The starting design is a 94-residue minibinder that rests three strands and their neighbouring loops against its target, a PEP-utilising enzyme mobile domain-containing protein.

Target sequence: MSTKILQGLGVSAGVATGSIRQVKGAEDGARFKEGEILVTKITDPTMVIMMNKAAGIVCDIGGMTSHPSIISRELGIPCIVNAKEATIKLKDGQTVSINGTTGEIFLD

Starting binder sequence: MTPEDLRLAREVAEDLVREARRQAREEGLGLDGYPGKITLAPYPRAFNGRPRLIVMGMVARPADPDDPDDPFDAIYVTALLDADEIRARAARLR

Predicted complex (target, then binder):
């Protein structure tokens, strides 16, 4: 049923399931839908509105002090950073589950 | 947030760049040749009626546009601060 496809650093606790949306910058906000899983290289302050709509956040890079880590904890949204290949392996429209405590990403 | 608070926030962000450089050196990332960058951005929600600012310092090697798999090396240090926290941090830098 579910297959673990990536591992990163869990930086904001919780489990989320949703459709993948790759984001390259703030301009993607118009097409970002409430409840999607935001996938990007790393978030920056221009993305906070999208982050607030996200069910979960996955970044290729980052650490405990990075923007996605700080803001996701403030927003209470599950977040994984340092997943390395998330922007390569996760495609728009796929349904995934993420665990922001363990850092695990499952393809559903 | 006052103009003076924003000036102090820039000082705090520059200190976060110094912290990002320290972290990069400890991780062996070879980022000393790249300039640091600061970012100040409003956080869209107040906390207890207090506006907050995203204060960020970073050091990074730019991605190679000809190699989409090139490892992007970056260290980011971020804080979410209200005016009192900005002033307190800036005071400790003096």
């Amino acid at each position: 049923m579910s297959t673990k496809i990536l591992q990163g650093l869990g930086v904001s606790a919780g489990v989320a399931t949703g459709s993948i949306r790759q984001v390259k910058g703030a301009e993607d906000g118009a097409r970002f839908k409430e409840g999607e899983i935001l996938v990007t290289k790393i978030t920056d302050p221009t993305m906070v509105i999208m982050m607030n709509k996200a069910a979960g956040i996955v970044c290729d890079i980052g650490g405990m002090t990075s923007h996605p880590s700080i803001i996701s904890r403030e927003l209470g949204i599950p977040c994984i950073v340092n997943a390395k290949e998330a922007t390569i392996k996760l495609k728009d429209g796929q349904t995934v589950s993420i665990n922001g405590t363990t850092g695990e990403i499952f393809l559903d | 947030m006052t103009p003076e608070d924003l000036r102090l926030a820039r000082e705090v962000a520059e200190d976060l760049v110094r912290e990002a450089r320290r972290q990069a050196r400890e991780e062996g990332l070879g980022l000393d040749g790249y300039p640091g960058k600061i970012t100040l951005a409003p956080y869209p929600r107040a906390f207890n009626g207090r506006p907050r600012l995203i204060v960020m310092g970073m050091v990074a090697r730019p991605a190679d546009p000809d190699d989409p798999d090139d490892p992007f090396d970056a260290i980011y240090v971020t804080a979410l601060l209200d005016a009192d926290e900005i002033r307190a941090r800036a005071a400790r830098l003096r």

The binder's T39, A41, I54 and M56 gather around target P45, while its Y43 and P44 cover a helical patch including target V48. On the third strand, binder Y76 and T78 hydrogen-bond to target T65, and binder R52 pairs with target E74. All structures and outcomes here are computed, so statements about binding describe predicted interface quality, untested by experiment. Each candidate is compared with the working design, the best so far, which is initially this one.

What happens when the binder takes R52Q and V77L together? The result is a large predicted loss, with no reliable pose. Glutamine lacks the charge behind the loop's salt bridge to target E74, while V77, on the third strand, only grazes target T65. The missing charge is a plausible cause, but the two mutations cannot be separated here.

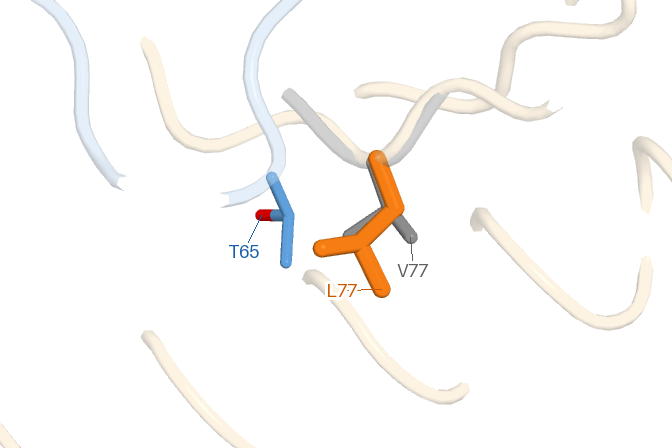
V77L near target T65, overlaid on the earlier pose, with the old side chain gray, the new one orange and the target blue. Each close-up shows one of several predicted models, with close polar atoms joined by dashes; the text goes by what most predictions agree on, which may be fewer bonds.

How does V77L fare alongside E27S instead? This candidate comes out behind in the prediction and cannot be placed with confidence. Binder E27, in the first helix, has no steady target contact to lose. Suspicion falls on the shared V77L, although the contacts do not explain the result.

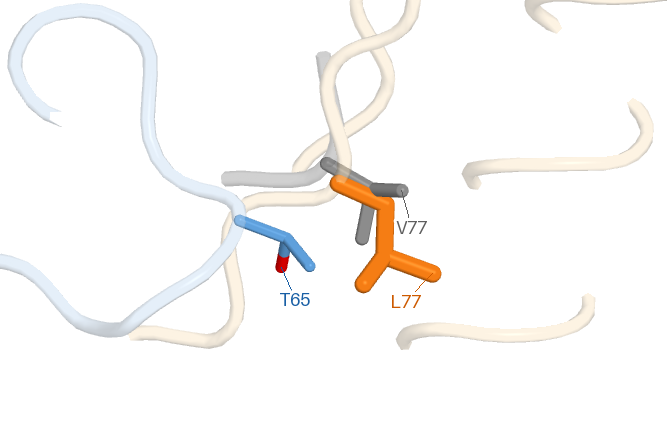
V77L beside target T65.

What does T78I do on the binder's third strand? It is predicted to diminish binding sharply. Threonine pairs backbone to backbone with target T65, hydrogen-bonds to the backbone of H67, and lies against H67 and I70. Isoleucine, which yields no dependable pose, is bulkier and lacks a hydroxyl, so it probably fits poorly so near polar backbone.

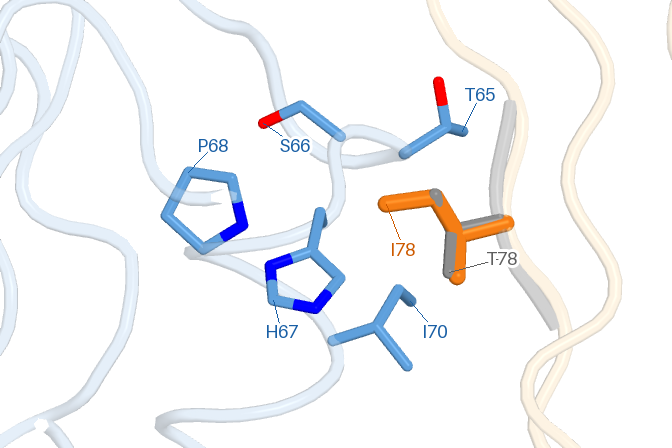
T78I overlaid on the earlier pose, with target T65, H67 and I70.

How does the binder respond to I54M with Y76R? The predicted effect is strongly negative, and the placement becomes uncertain. On the second strand, I54 touches target P45 and I71; on the third, Y76 leans on target I42 and S66. Disturbing either patch could account for the loss.

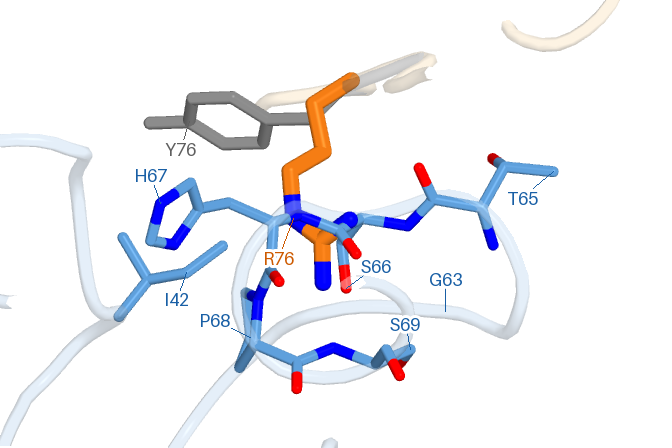
Y76R overlaid on the earlier pose, with target I42, T65, S66 and H67.

What follows from F47R in a binder loop? It brings a large predicted gain and enters the working design. Neither phenylalanine nor arginine makes steady contact with the target, so the contacts offer no explanation. A charged side chain may simply suit this loop better than a hydrophobic ring.

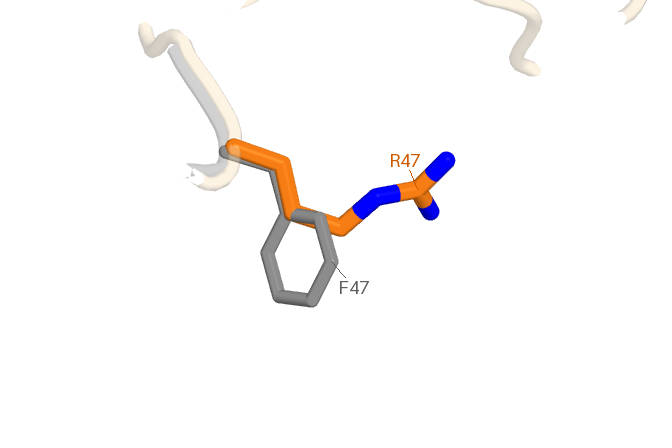
F47R, with no target residue close enough to be drawn.

With R47 in place, what does the binder mutation Y76R do alone? It is expected to reduce affinity greatly. Tyrosine contacts target I42 and S66 and makes a backbone hydrogen bond to T65, whereas arginine leaves no trustworthy pose. A long, positively charged side chain appears ill suited to this site.

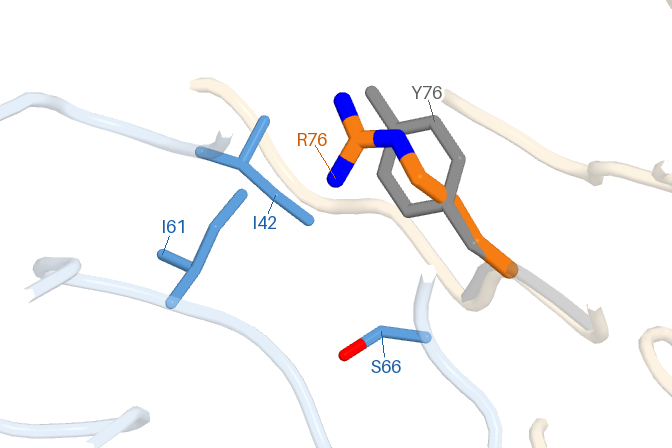
Y76R overlaid on the earlier pose, with target I42, I61 and S66.

And what of I54M alone? It comes out far behind in the prediction. In the working design, isoleucine meets target P45, H67 and I71. Methionine keeps P45 and I71 but trades H67 for V48, and binder T78 loses a hydrogen bond to the backbone of target T65. The longer, unbranched side chain may shift how the neighbouring strand sits.

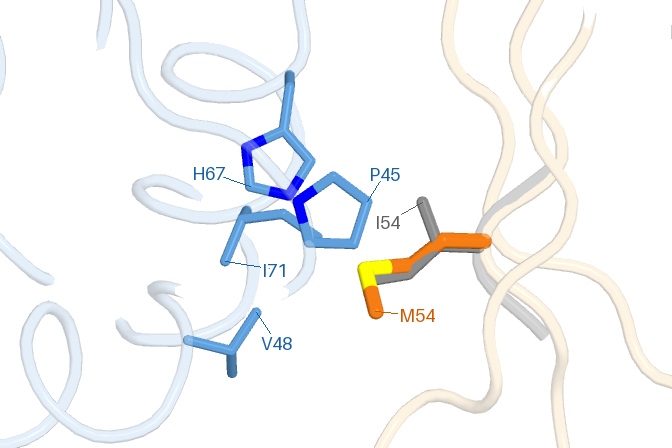
I54M among target P45, V48, H67 and I71.

Where does the binder loop mutation Y43I lead? It leads to a large predicted loss. Tyrosine spans target V48, I71 and E74, and with isoleucine no convincing pose emerges. The shorter side chain, though hydrophobic, probably cannot bridge these helical surfaces as the broad ring does.

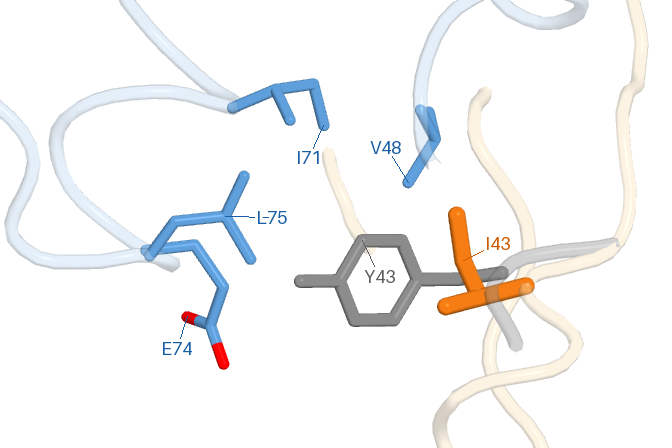
Y43I overlaid on the earlier pose, with target V48, I71, E74 and L75.

What is the effect of I54E on the binder's second strand? It is predicted to diminish binding severely, and the pose is unresolved. Glutamate would bring a charge to where isoleucine covers the nonpolar target residues P45 and I71. Stripping water from a carboxylate there is likely to be costly.

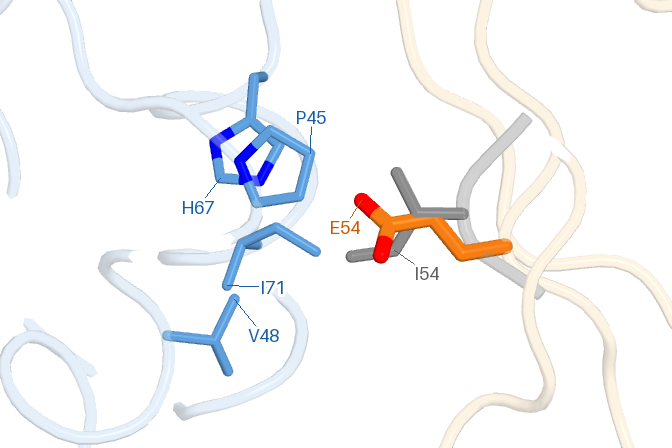
I54E with target P45, V48, H67 and I71.

How does A41G, on the binder's first strand, compare? Its predicted effect is negative. Alanine's methyl group rests on target P45, which glycine hardly reaches. Binder T39 gains contact with that proline, but binder M56 loses it, and T78 gives up a hydrogen bond to the backbone of target T65. Even a methyl group seems to help seat the sheet.

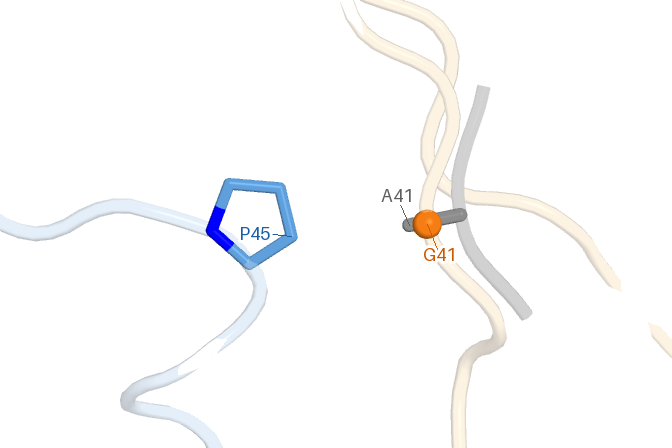
A41G beside target P45.

What if the binder carries both I54V and T78I? The pair falls far behind in the prediction. The smaller valine retains target P45 but loses H67 and I71. Isoleucine at 78 still touches target H67 and I70, but this position's hydrogen bonds disappear, as does binder Y76's backbone bond to target T65. New contacts from binder T39, Y43 and P44 apparently fail to compensate, and either mutation may contribute to the loss.

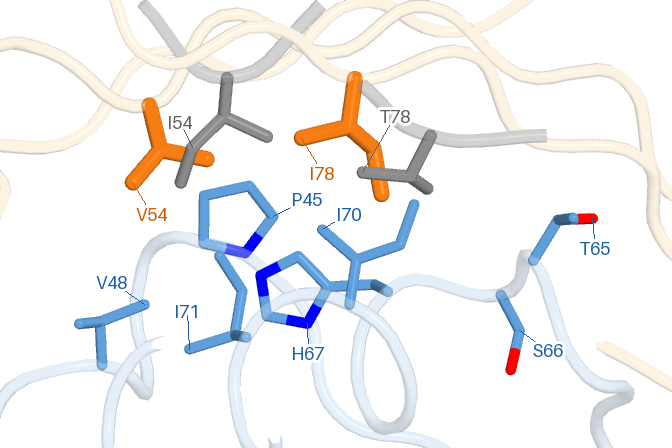
T78I and I54V with target P45, T65, H67, I70 and I71.

How does I54Y play out on the binder's second strand? It is expected to reduce affinity steeply, and no pose is secure. The space that isoleucine fills between target P45, H67 and I71 is probably the wrong size and shape for a tyrosine ring.

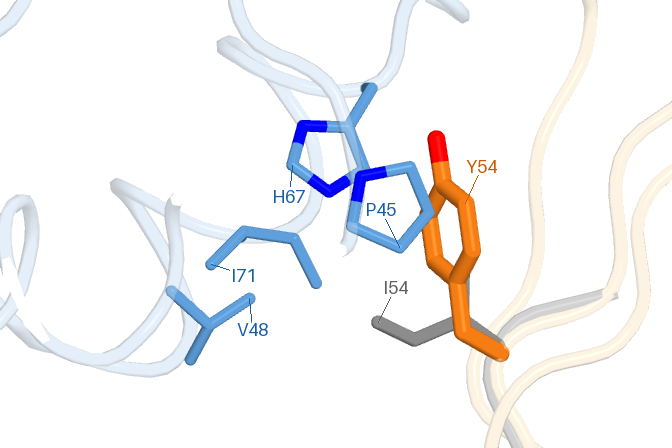
I54Y overlaid on the earlier pose, with target P45, V48, H67 and I71.

What comes of R52N in the binder's loop? The outcome is a predicted loss. Arginine forms a salt bridge with target E74, while the short, neutral asparagine holds no steady contact. This suggests that charge and reach are useful here.

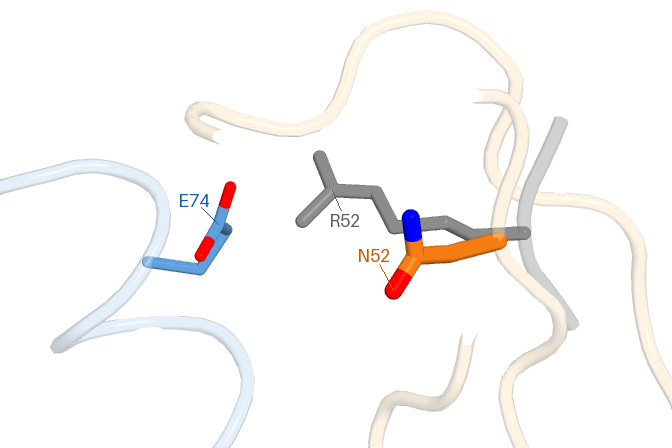
R52N near target E74.

How do the binder mutations R45V and F72A perform together? They are predicted to boost binding, and both join the working design. At loop position 45, arginine's hydrogen bond to target N52 gives way to valine nestling against target N52 and L75. On the third strand, alanine surrenders phenylalanine's contact with target I61. The new packing may outweigh that sacrifice, but neither mutation can be credited alone.

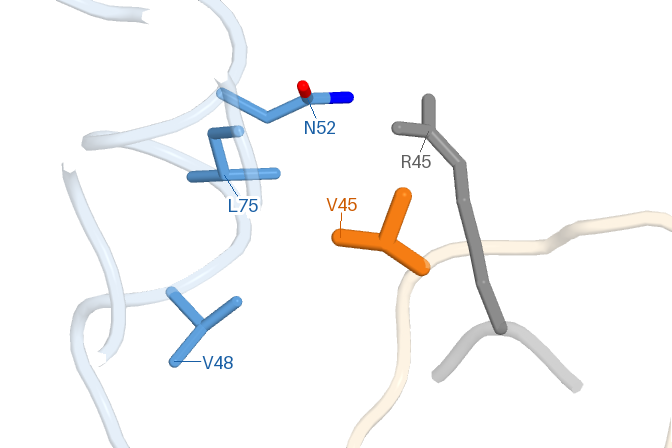
R45V with target V48, N52 and L75.

What happens when R52E reverses a charge on the binder? The predicted effect is strongly negative, with no reliable placement. An acid now replaces the salt-bridge partner of target E74. Repulsion would explain why this setback is larger than the one with neutral asparagine.

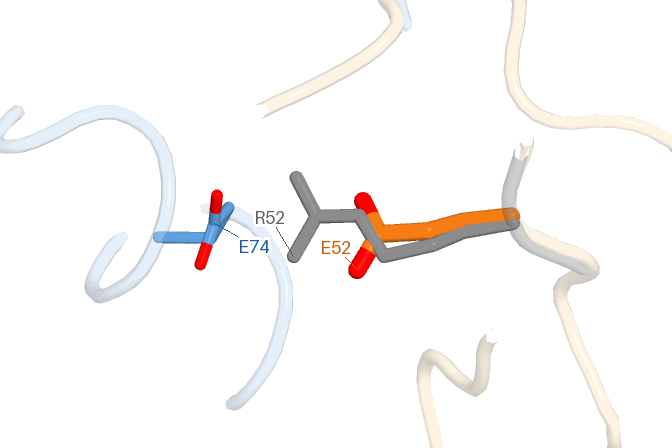
R52E overlaid on the earlier pose, with target E74.

What does Y76Q bring to the binder's third strand? It is expected to enhance affinity and is carried into the working design. Glutamine preserves the contacts with target I42 and S66 and the backbone bond to T65. It also touches target H67 and hydrogen-bonds to the backbones of T43 and H67. Elsewhere, binder T39 gains target P45, while binder V77 loses its contact with target T65 and T78 loses a hydrogen bond there. A neutral amide, able to both donate and accept hydrogen bonds, seems well matched to this exposed backbone.

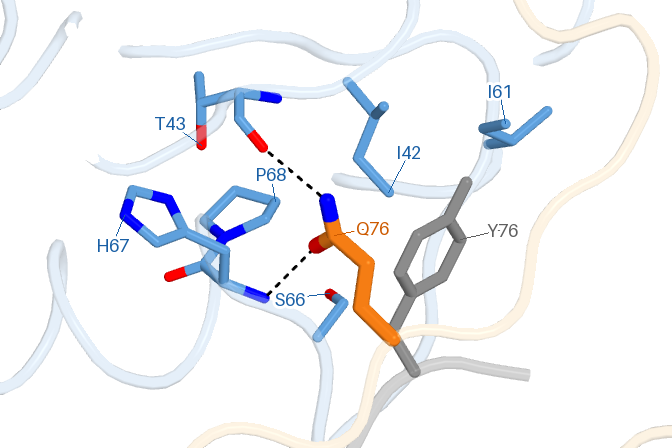
Y76Q with target I42, T43, S66 and H67.

How does A63Q in a binder loop turn out? Predicted binding is essentially unchanged, so the working design keeps alanine. Glutamine hydrogen-bonds to target K41, which alanine only brushes. Such a bond may do little more than replace bonds to water.

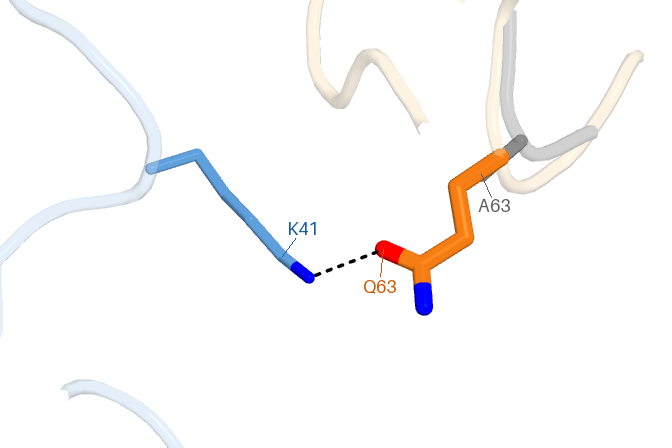
A63Q beside target K41.

The best design overall carries R45V, F47R, F72A and Y76Q. It comes out far ahead of the start in the prediction, with a confidently modelled interface.

Final binder sequence: MTPEDLRLAREVAEDLVREARRQAREEGLGLDGYPGKITLAPYPVARNGRPRLIVMGMVARPADPDDPDDPADAIQVTALLDADEIRARAARLR

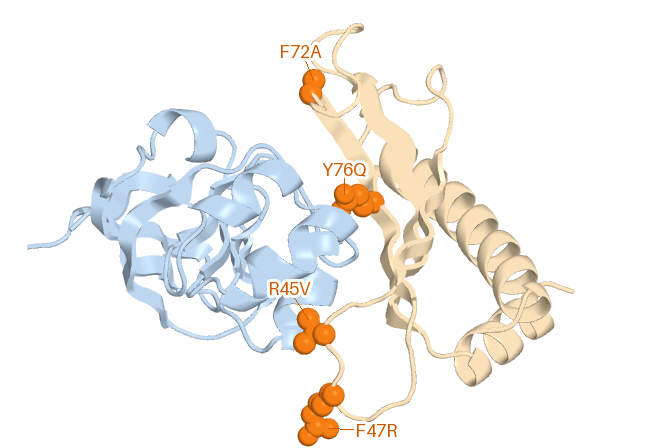
The final complex, with the target pale blue, the binder pale orange and the side chains that differ from the start as orange spheres.

Against this target, the predictions favor a closely fitted nonpolar surface over its P45, V48 and I71. On the binder, that means alanine at 41, the broad tyrosine ring at 43 and isoleucine at 54. Valine at binder position 45 extends the packing to target L75, though it is assessed only together with F72A.

Along the target's T65 to H67 stretch, they favor neutral hydrogen-bonding side chains, with glutamine at binder position 76 and threonine at 78. Target E74 is best met by arginine at binder position 52, and arginine is also preferred at 47, for reasons the contacts do not reveal. The final model also links binder Q23 to target T65 and binder D70 to target K41, though no candidate probes either binder position.

The binder changes that the predictions argue against are a longer, aromatic or charged side chain at 54, glycine at 41, isoleucine at 43 or 78, arginine at 76, and removing or, especially, reversing the charge at 52.